Biochemist: A lone arginine stands out in this site on MobB, the archaeal molybdopterin-guanine dinucleotide biosynthesis adapter protein. Facing it is a 77-residue minibinder.

The target is: MSRSPAEMKRQPLCVVGPSDSGKTTFLESLIDHLSTVGQVGTIKSIHHDIEPDTPGKDTYRHRQAGAETVVGVTPSLSFQISTNGKADTEDEADILEAIVSDLKTNGYQFILIEGFHASSYPKFILSDGGEADLTAYDVSPPVVGRTTRQEVDSEAIASAIIDGTLFQ

The starting binder is: SKKGYYVIVAMPASINEDGSVRGSMTITIKPSDEPDALDDEQVDAAIDDAFDDFMRFIRVVQAAADRAAADASDSNN

In silico complex, binder last:
């Protein structure tokens, strides 16, 4: 059986915007709408928004002691932490592409990316202010939409993701 | 010359046939010379935040699955 036209049009979606633009809340709303329709994976790059306030967790101590990989498992949840120390030849875009390819191979219909404003994937721009804020934010094309925290309609945007019309 | 990093977090999740949620998280830490790169303490804070984000993500997916199951049960009555 061939994939539907919506599945053929659908692409990973980058949600971008300044800190405090409401990206996390918007992404959670999209996840809420999408996860009963199909499998959802999210990807995030963390650069500056993190403030250390509680050093001393077990993961911190294992990493400081030189642990390369830390793995945890419960019946329904797993995690893995990897240091990519030998990958001078891999940049951030190469890592993103590999993650996206792996998710697609594993049947993830919806891939939501927080950040990566310079990637080639479609961008949805979220701002905390007027249009002037958006024009100062350097985002690589393509741009498939933009809104503000006050005006965001996550149900409408999720519907456009599901039927593929967001990516036309 | 100070070591810096950035952190990439991937969080796939799926809903099993019984309505339970299965999820995983992969955290990749890459050296970076960029001026906005994280130092060691910030990397550890990013890891802690990633675990919080992961649990919040799973709760959102589970809540959506639970609502869908409840709606289906009501329709069958």
């Amino acid at each position: 059986m061939s994939r539907s036209p919506a599945e053929m049009k659908r692409q990973p979606l980058c949600v971008v915007g300044p800190s405090d633009s409401g990206k996390t809340t918007f992404l959670e709303s999209l996840i809420d709408h999408l996860s009963t329709v199909g499998q959802v994976g999210t990807i995030k790059s963390i650069h500056h928004d993190i403030e250390p306030d509680t050093p001393g967790k077990d993961t911190y101590r294992h990493r400081q002691a030189g642990a390369e990989t830390v793995v945890g498992v419960t019946p329904s949840l797993s995690f893995q932490i990897s240091t990519n120390g030998k990958a001078d030849t891999e940049d951030e875009a190469d890592i993103l592409e590999a993650i996206v390819s792996d998710l697609k191979t594993n049947g993830y219909q919806f891939i939501l990316i927080e950040g990566f404003h310079a990637s080639s994937y479609p961008k949805f721009i979220l701002s905390d202010g007027g249009e002037a804020d958006l024009t100062a934010y350097d985002v690589s094309p393509p741009v498939v939409g933009r809104t503000t925290r006050q005006e965001v309609d996550s149900e409408a945007i999720a519907s456009a993701i599901i039927d593929g019309t967001l990516f036309q | 010359s100070k070591k810096g990093y950035y952190v990439i977090v991937a969080m796939p999740a799926s809903i099993n046939e019984d309505g339970s949620v299965r999820g995983s998280m992969t955290i990749t830490i890459k050296p970076s010379d960029e001026p906005d790169a994280l130092d060691d303490e910030q990397v550890d804070a990013a890891i802690d935040d990633a675990f919080d984000d992961f649990m919040r993500f799973i709760r959102v997916v589970q809540a959506a699955a639970d609502r869908a199951a409840a709606d289906a049960s009501d329709s069958n009555n």

How do they meet?

Structural biologist: That arginine, target Arg63, forms salt bridges with Asp40 and Asp44 on the binder's helix. The binder's first strand pairs with the target backbone from Val40 to Ile46, and its second from Ser76 to Asn84. All structures and binding changes here are computed, not measured.

Biochemist: Is Ala64Asn enhancing, neutral or detrimental for affinity?

Structural biologist: Strongly detrimental, by prediction. Ala64, on the helix, rests against target Asp32, and with asparagine the binder cannot be placed reliably. Perhaps there is little room for a larger polar group.

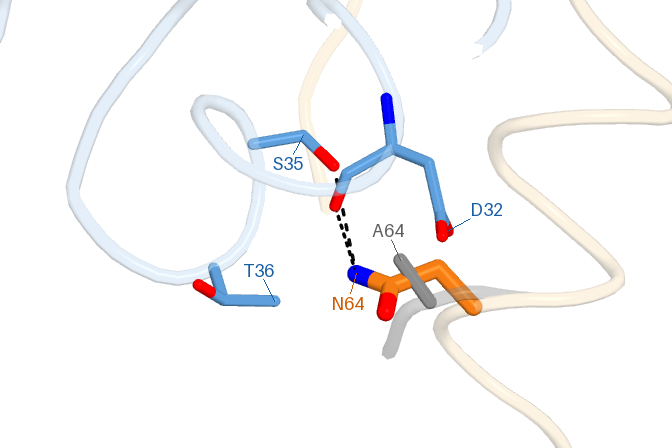
Ala64Asn near target Asp32, Ser35 and Thr36, with the old side chain gray, the new one orange and target residues blue. Only one of the repeated predictions is pictured each time, with dashes for its possible hydrogen bonds; the text follows the consensus of the predictions, so the two can differ.

Biochemist: Does Lys30Tyr improve, impair or maintain binding?

Structural biologist: It is predicted to improve it, and becomes the running best. The second-strand lysine hydrogen-bonds to the backbone of target Glu90 and touches Ile95. Tyrosine keeps target Ile95 while contacting and hydrogen-bonding to Glu92. A ring with a polar tip plausibly suits that mixed surface.

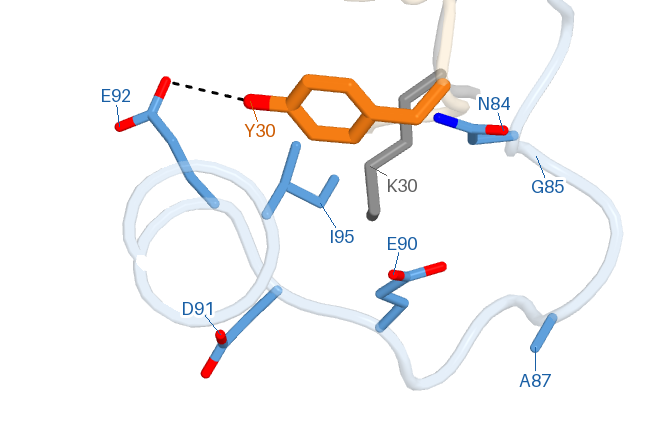
Lys30Tyr with target Glu90, Glu92 and Ile95.

Biochemist: Suppose I introduce Thr28Asp + Arg67Asn. What happens?

Structural biologist: Predicted binding decreases, so neither is kept. Second-strand residue 28 now only grazes target Asn84, and helix residue 67 loses its salt bridge to target Asp32. This variant cannot separate their effects.

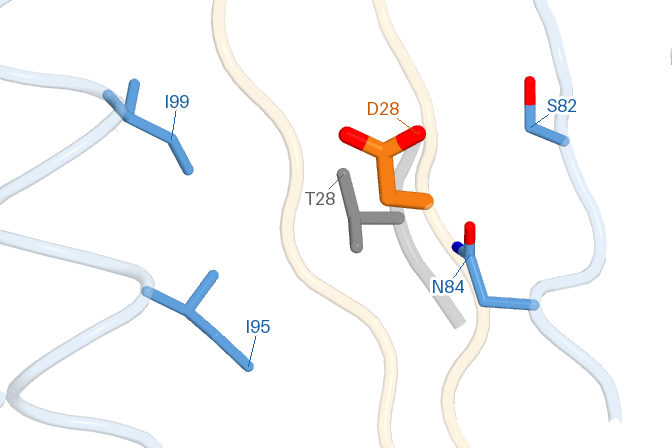
Thr28Asp beside target Ser82 and Asn84.

Biochemist: Does Met11Leu + Ser14Thr hold the target more tightly?

Structural biologist: Seemingly not; its modelled grip loosens greatly. On the first strand, residue 11 keeps its backbone bond to target Thr42, and residue 14 goes from touching target Gln39 to hydrogen-bonding with it. Binder Asp33 also nears target Glu90, a possible repulsion, but the mutated residues' contacts don't explain the drop.

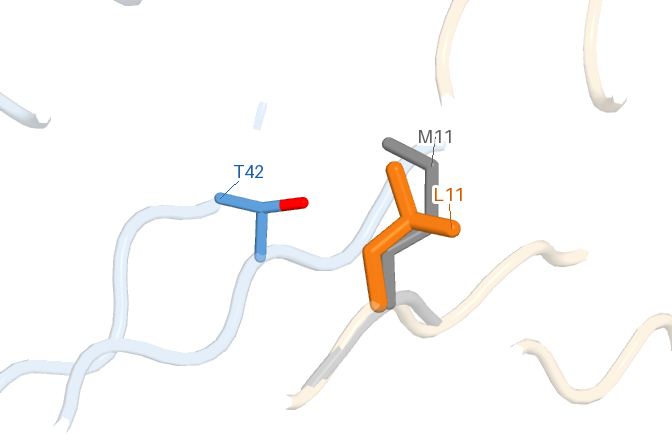
Met11Leu opposite target Thr42.

Biochemist: Does binding survive Ala10Leu + Pro12Gln intact?

Structural biologist: Yes, and it is predicted to improve, so both join the running best. Ala10 hardly reaches the target, whereas leucine meets its Ile99 and Leu103. Glutamine retains proline's contacts with target Leu103 and Tyr108 and hydrogen-bonds to the latter. Hydrophobic burial or that bond could be helping the first strand.

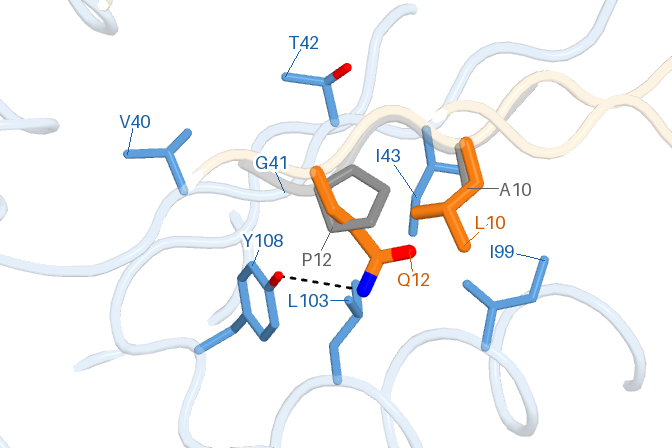
Ala10Leu + Pro12Gln with target Ile99, Leu103 and Tyr108.

Biochemist: How would you classify Gln12Ala + Tyr30Asn?

Structural biologist: About neutral in the prediction, so the running best stands. Alanine still touches target Tyr108 but loses the hydrogen bond and Leu103. Residue 30 trades target Ile95 for a hydrogen bond to Asn84. New contacts elsewhere, with target His48 and Ile50, may compensate.

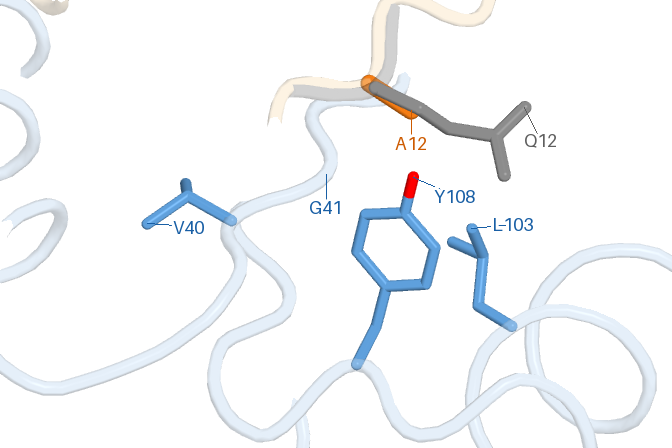
Gln12Ala near target Leu103 and Tyr108.

Biochemist: What is your estimate for Gln12Ser + Ala65Phe?

Structural biologist: It is expected to impair binding and is dropped. Serine still hydrogen-bonds to target Tyr108 but misses Leu103. On the helix, phenylalanine lies against target Ser35 and Thr36, where alanine only brushes Thr36. Added contact evidently doesn't guarantee a gain.

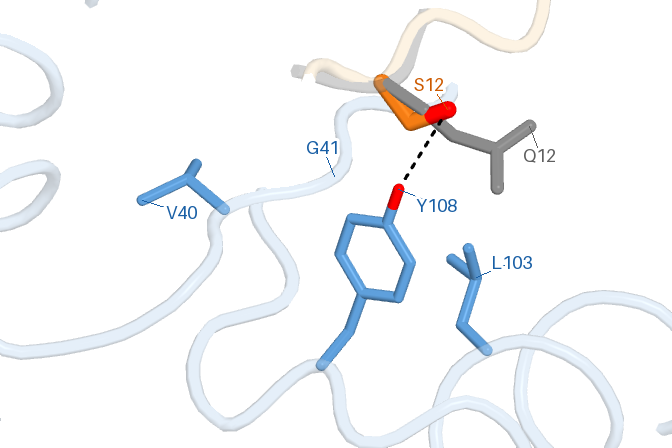
Gln12Ser near target Leu103 and Tyr108.

Biochemist: What happens with Arg22His + Arg56Tyr?

Structural biologist: Computed binding decreases sharply, so both arginines stay. Second-strand residue 22 goes from grazing target Ser76 to contacting Ser76 and Leu77 and hydrogen-bonding to Ser78. Helix residue 56 still touches target Glu28 but loses their salt bridge. That may matter, as may binder residues 13 to 15 losing contacts.

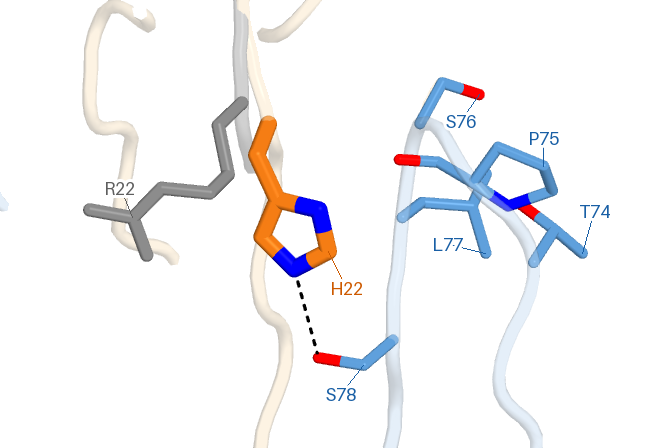
Arg22His with target Ser76, Leu77 and Ser78.

Biochemist: Does Tyr6Thr + Gln12Phe hold on more tightly?

Structural biologist: Seemingly not; the predicted grip is far looser. Tyr6, on the first strand, lies against target His47 and Glu92, while threonine scarcely reaches anything. Phenylalanine keeps target Tyr108 but loses the hydrogen bond and Leu103. Either mutation could be responsible.

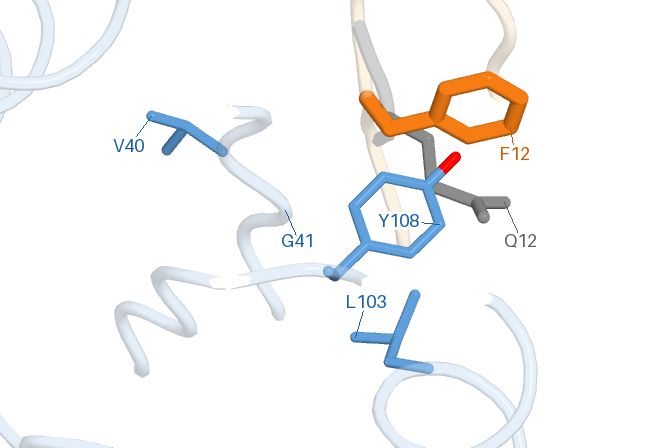
Gln12Phe near target Leu103 and Tyr108.

Biochemist: Does binding come through Thr28Asp + Val60Ile intact?

Structural biologist: Yes, and the prediction improves, making this the running best. Residue 28 still only skims the target around Ser82. On the helix, isoleucine meets target Glu28, Ile31 and Asp32, just as valine does. Its extra carbon may fill the space better, but the contacts don't settle it.

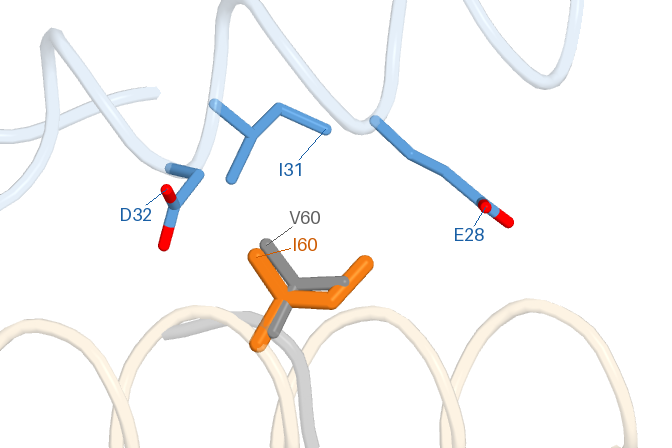
Val60Ile against target Glu28, Ile31 and Asp32.

Biochemist: Is Leu38Phe + Ile58Val enhancing, neutral or detrimental?

Structural biologist: Severely detrimental, as modelled. Loop residue 38 keeps target Ile46, His47 and His48 and adds Ile50, while helix residue 58 stays on target Leu77. Binder residues 13 to 15 lose contacts, so the altered bulk may shift how the binder sits.

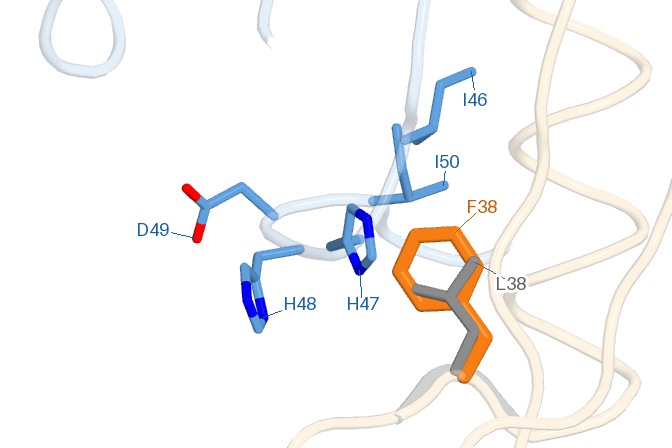
Leu38Phe with target Ile46, His47, His48 and Ile50.

Biochemist: Would Ser24Thr + Arg67Asn improve, impair or maintain binding?

Structural biologist: It is predicted to maintain it, and isn't adopted. On the second strand, threonine hydrogen-bonds to target Ser78, which serine only grazes. Residue 67 again loses target Asp32, so that salt bridge seems dispensable or offset here.

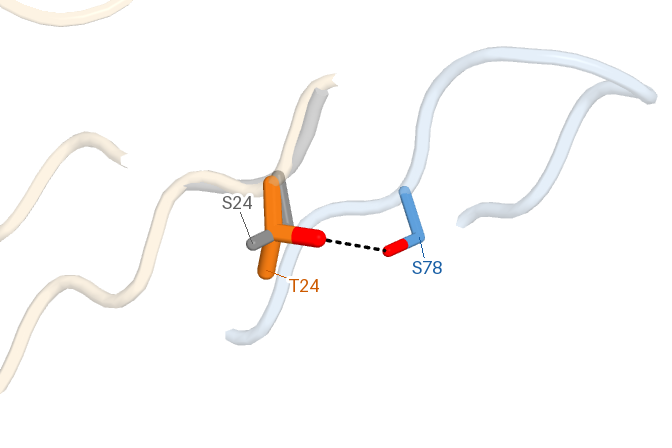
Ser24Thr beside target Ser78.

Biochemist: And if I introduce Pro31Phe + Ile47Thr?

Structural biologist: Predicted binding stays put, as does the running best. Second-strand residue 31 exchanges a glancing touch on target Asn84 for contact with Gly85. Helix residue 47 loses target Thr59 and most of its contact with Ile81. The effects may cancel, or both be small.

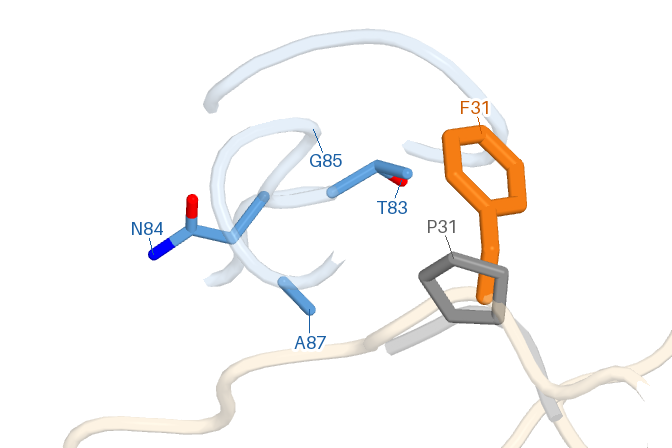
Pro31Phe near target Asn84 and Gly85.

Biochemist: Does Ser24Thr + Val61Ile grip more tightly?

Structural biologist: Seemingly not; its computed grip is similar, and it isn't kept. This time threonine only brushes target Ser78. Helix residue 61 keeps target Ser35 and adds Ile31, perhaps offset by losses such as binder Ala13's backbone bond to target Val40.

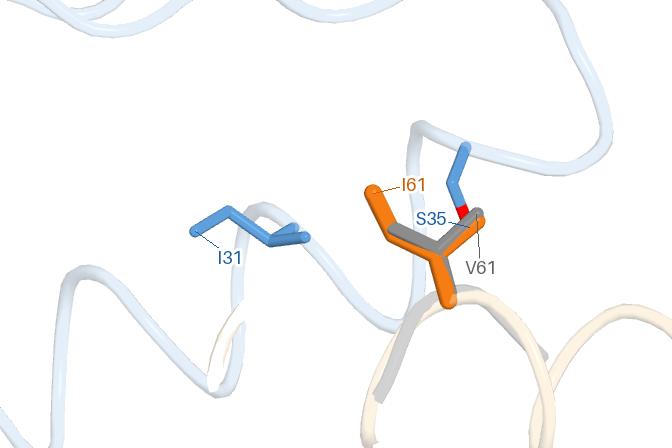
Val61Ile with target Ile31 and Ser35.

Biochemist: Does binding survive Met11Ile + Asp28Ala intact?

Structural biologist: No, it is predicted to weaken. Residue 11 retains its backbone bond to target Thr42, and residue 28 stays marginal beside target Ser82. These contacts offer no clear cause.

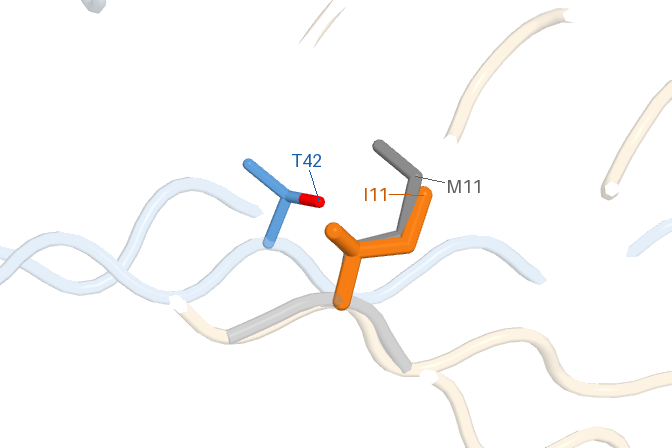
Met11Ile opposite target Thr42.

Biochemist: Which class does Tyr6His + Glu34Trp fall into?

Structural biologist: Detrimental, by prediction. Histidine keeps target His47 but loses Glu92. In the binder's loop, Glu34 grazes target His47, while tryptophan finds no stable partner. The shorter reach at position 6 may contribute.

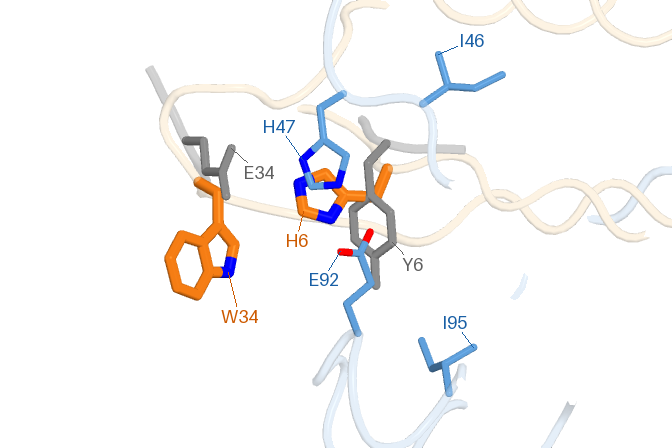
Tyr6His + Glu34Trp with target His47 and Glu92.

Biochemist: What do you estimate for Phe54Leu + Arg67Pro?

Structural biologist: It is expected to impair binding. Helix residue 54 still meets target Leu77, but proline gives up the salt bridge to target Asp32 and could distort the helix. Binder residues 13 to 15 also lose their previous contacts, though Ala13 finds new hydrogen bonds.

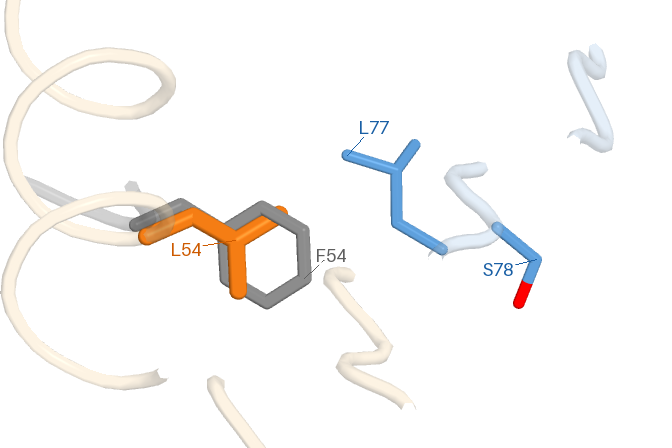
Phe54Leu near target Leu77 and Ser78.

Biochemist: Which design comes out best overall?

Structural biologist: The one carrying Ala10Leu + Pro12Gln + Thr28Asp + Lys30Tyr + Val60Ile. It is predicted to bind far better than the start, with a confidently modelled interface.

Its sequence is: SKKGYYVIVLMQASINEDGSVRGSMTIDIYPSDEPDALDDEQVDAAIDDAFDDFMRFIRIVQAAADRAAADASDSNN

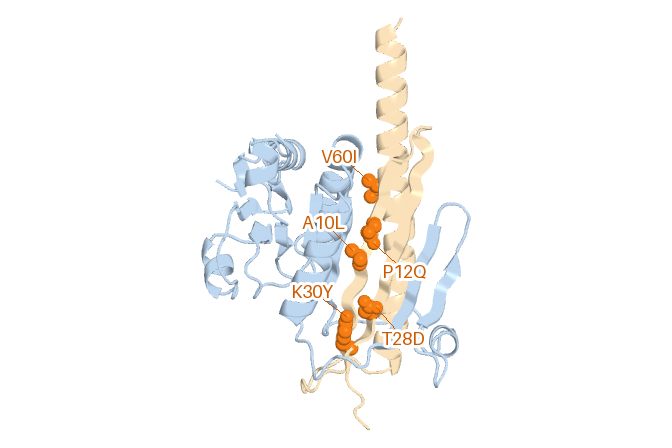
The final complex, with the target pale blue, the binder pale orange and side chains that differ from the start as orange spheres.

Biochemist: So what does this target want from a binder?

Structural biologist: The predictions favor two strands pairing with the target's backbone, through binder residues 7, 9, 11 and 13, and 23, 25, 27 and 29. Alongside, they favor hydrophobic Leu10 against target Ile99 and Leu103, long polar Gln12 by target Tyr108, and aromatic Tyr30 on target Ile95. Only the tyrosine's benefit is seen in isolation.

On the helix, the best model has acidic Asp40 and Asp44 at target Arg63, and basic Arg56 at target Glu28. Hydrophobic Phe54, Met55 and Ile58 cover target Leu77, while Phe57 and Ile60 meet target Ile31.

The predictions argue against asparagine in place of the binder's small Ala64. More tentatively, since those mutations come in pairs, they disfavor replacing binder Tyr6, Met11 or Arg56, or enlarging Leu38 or Ala65 simply to add contact.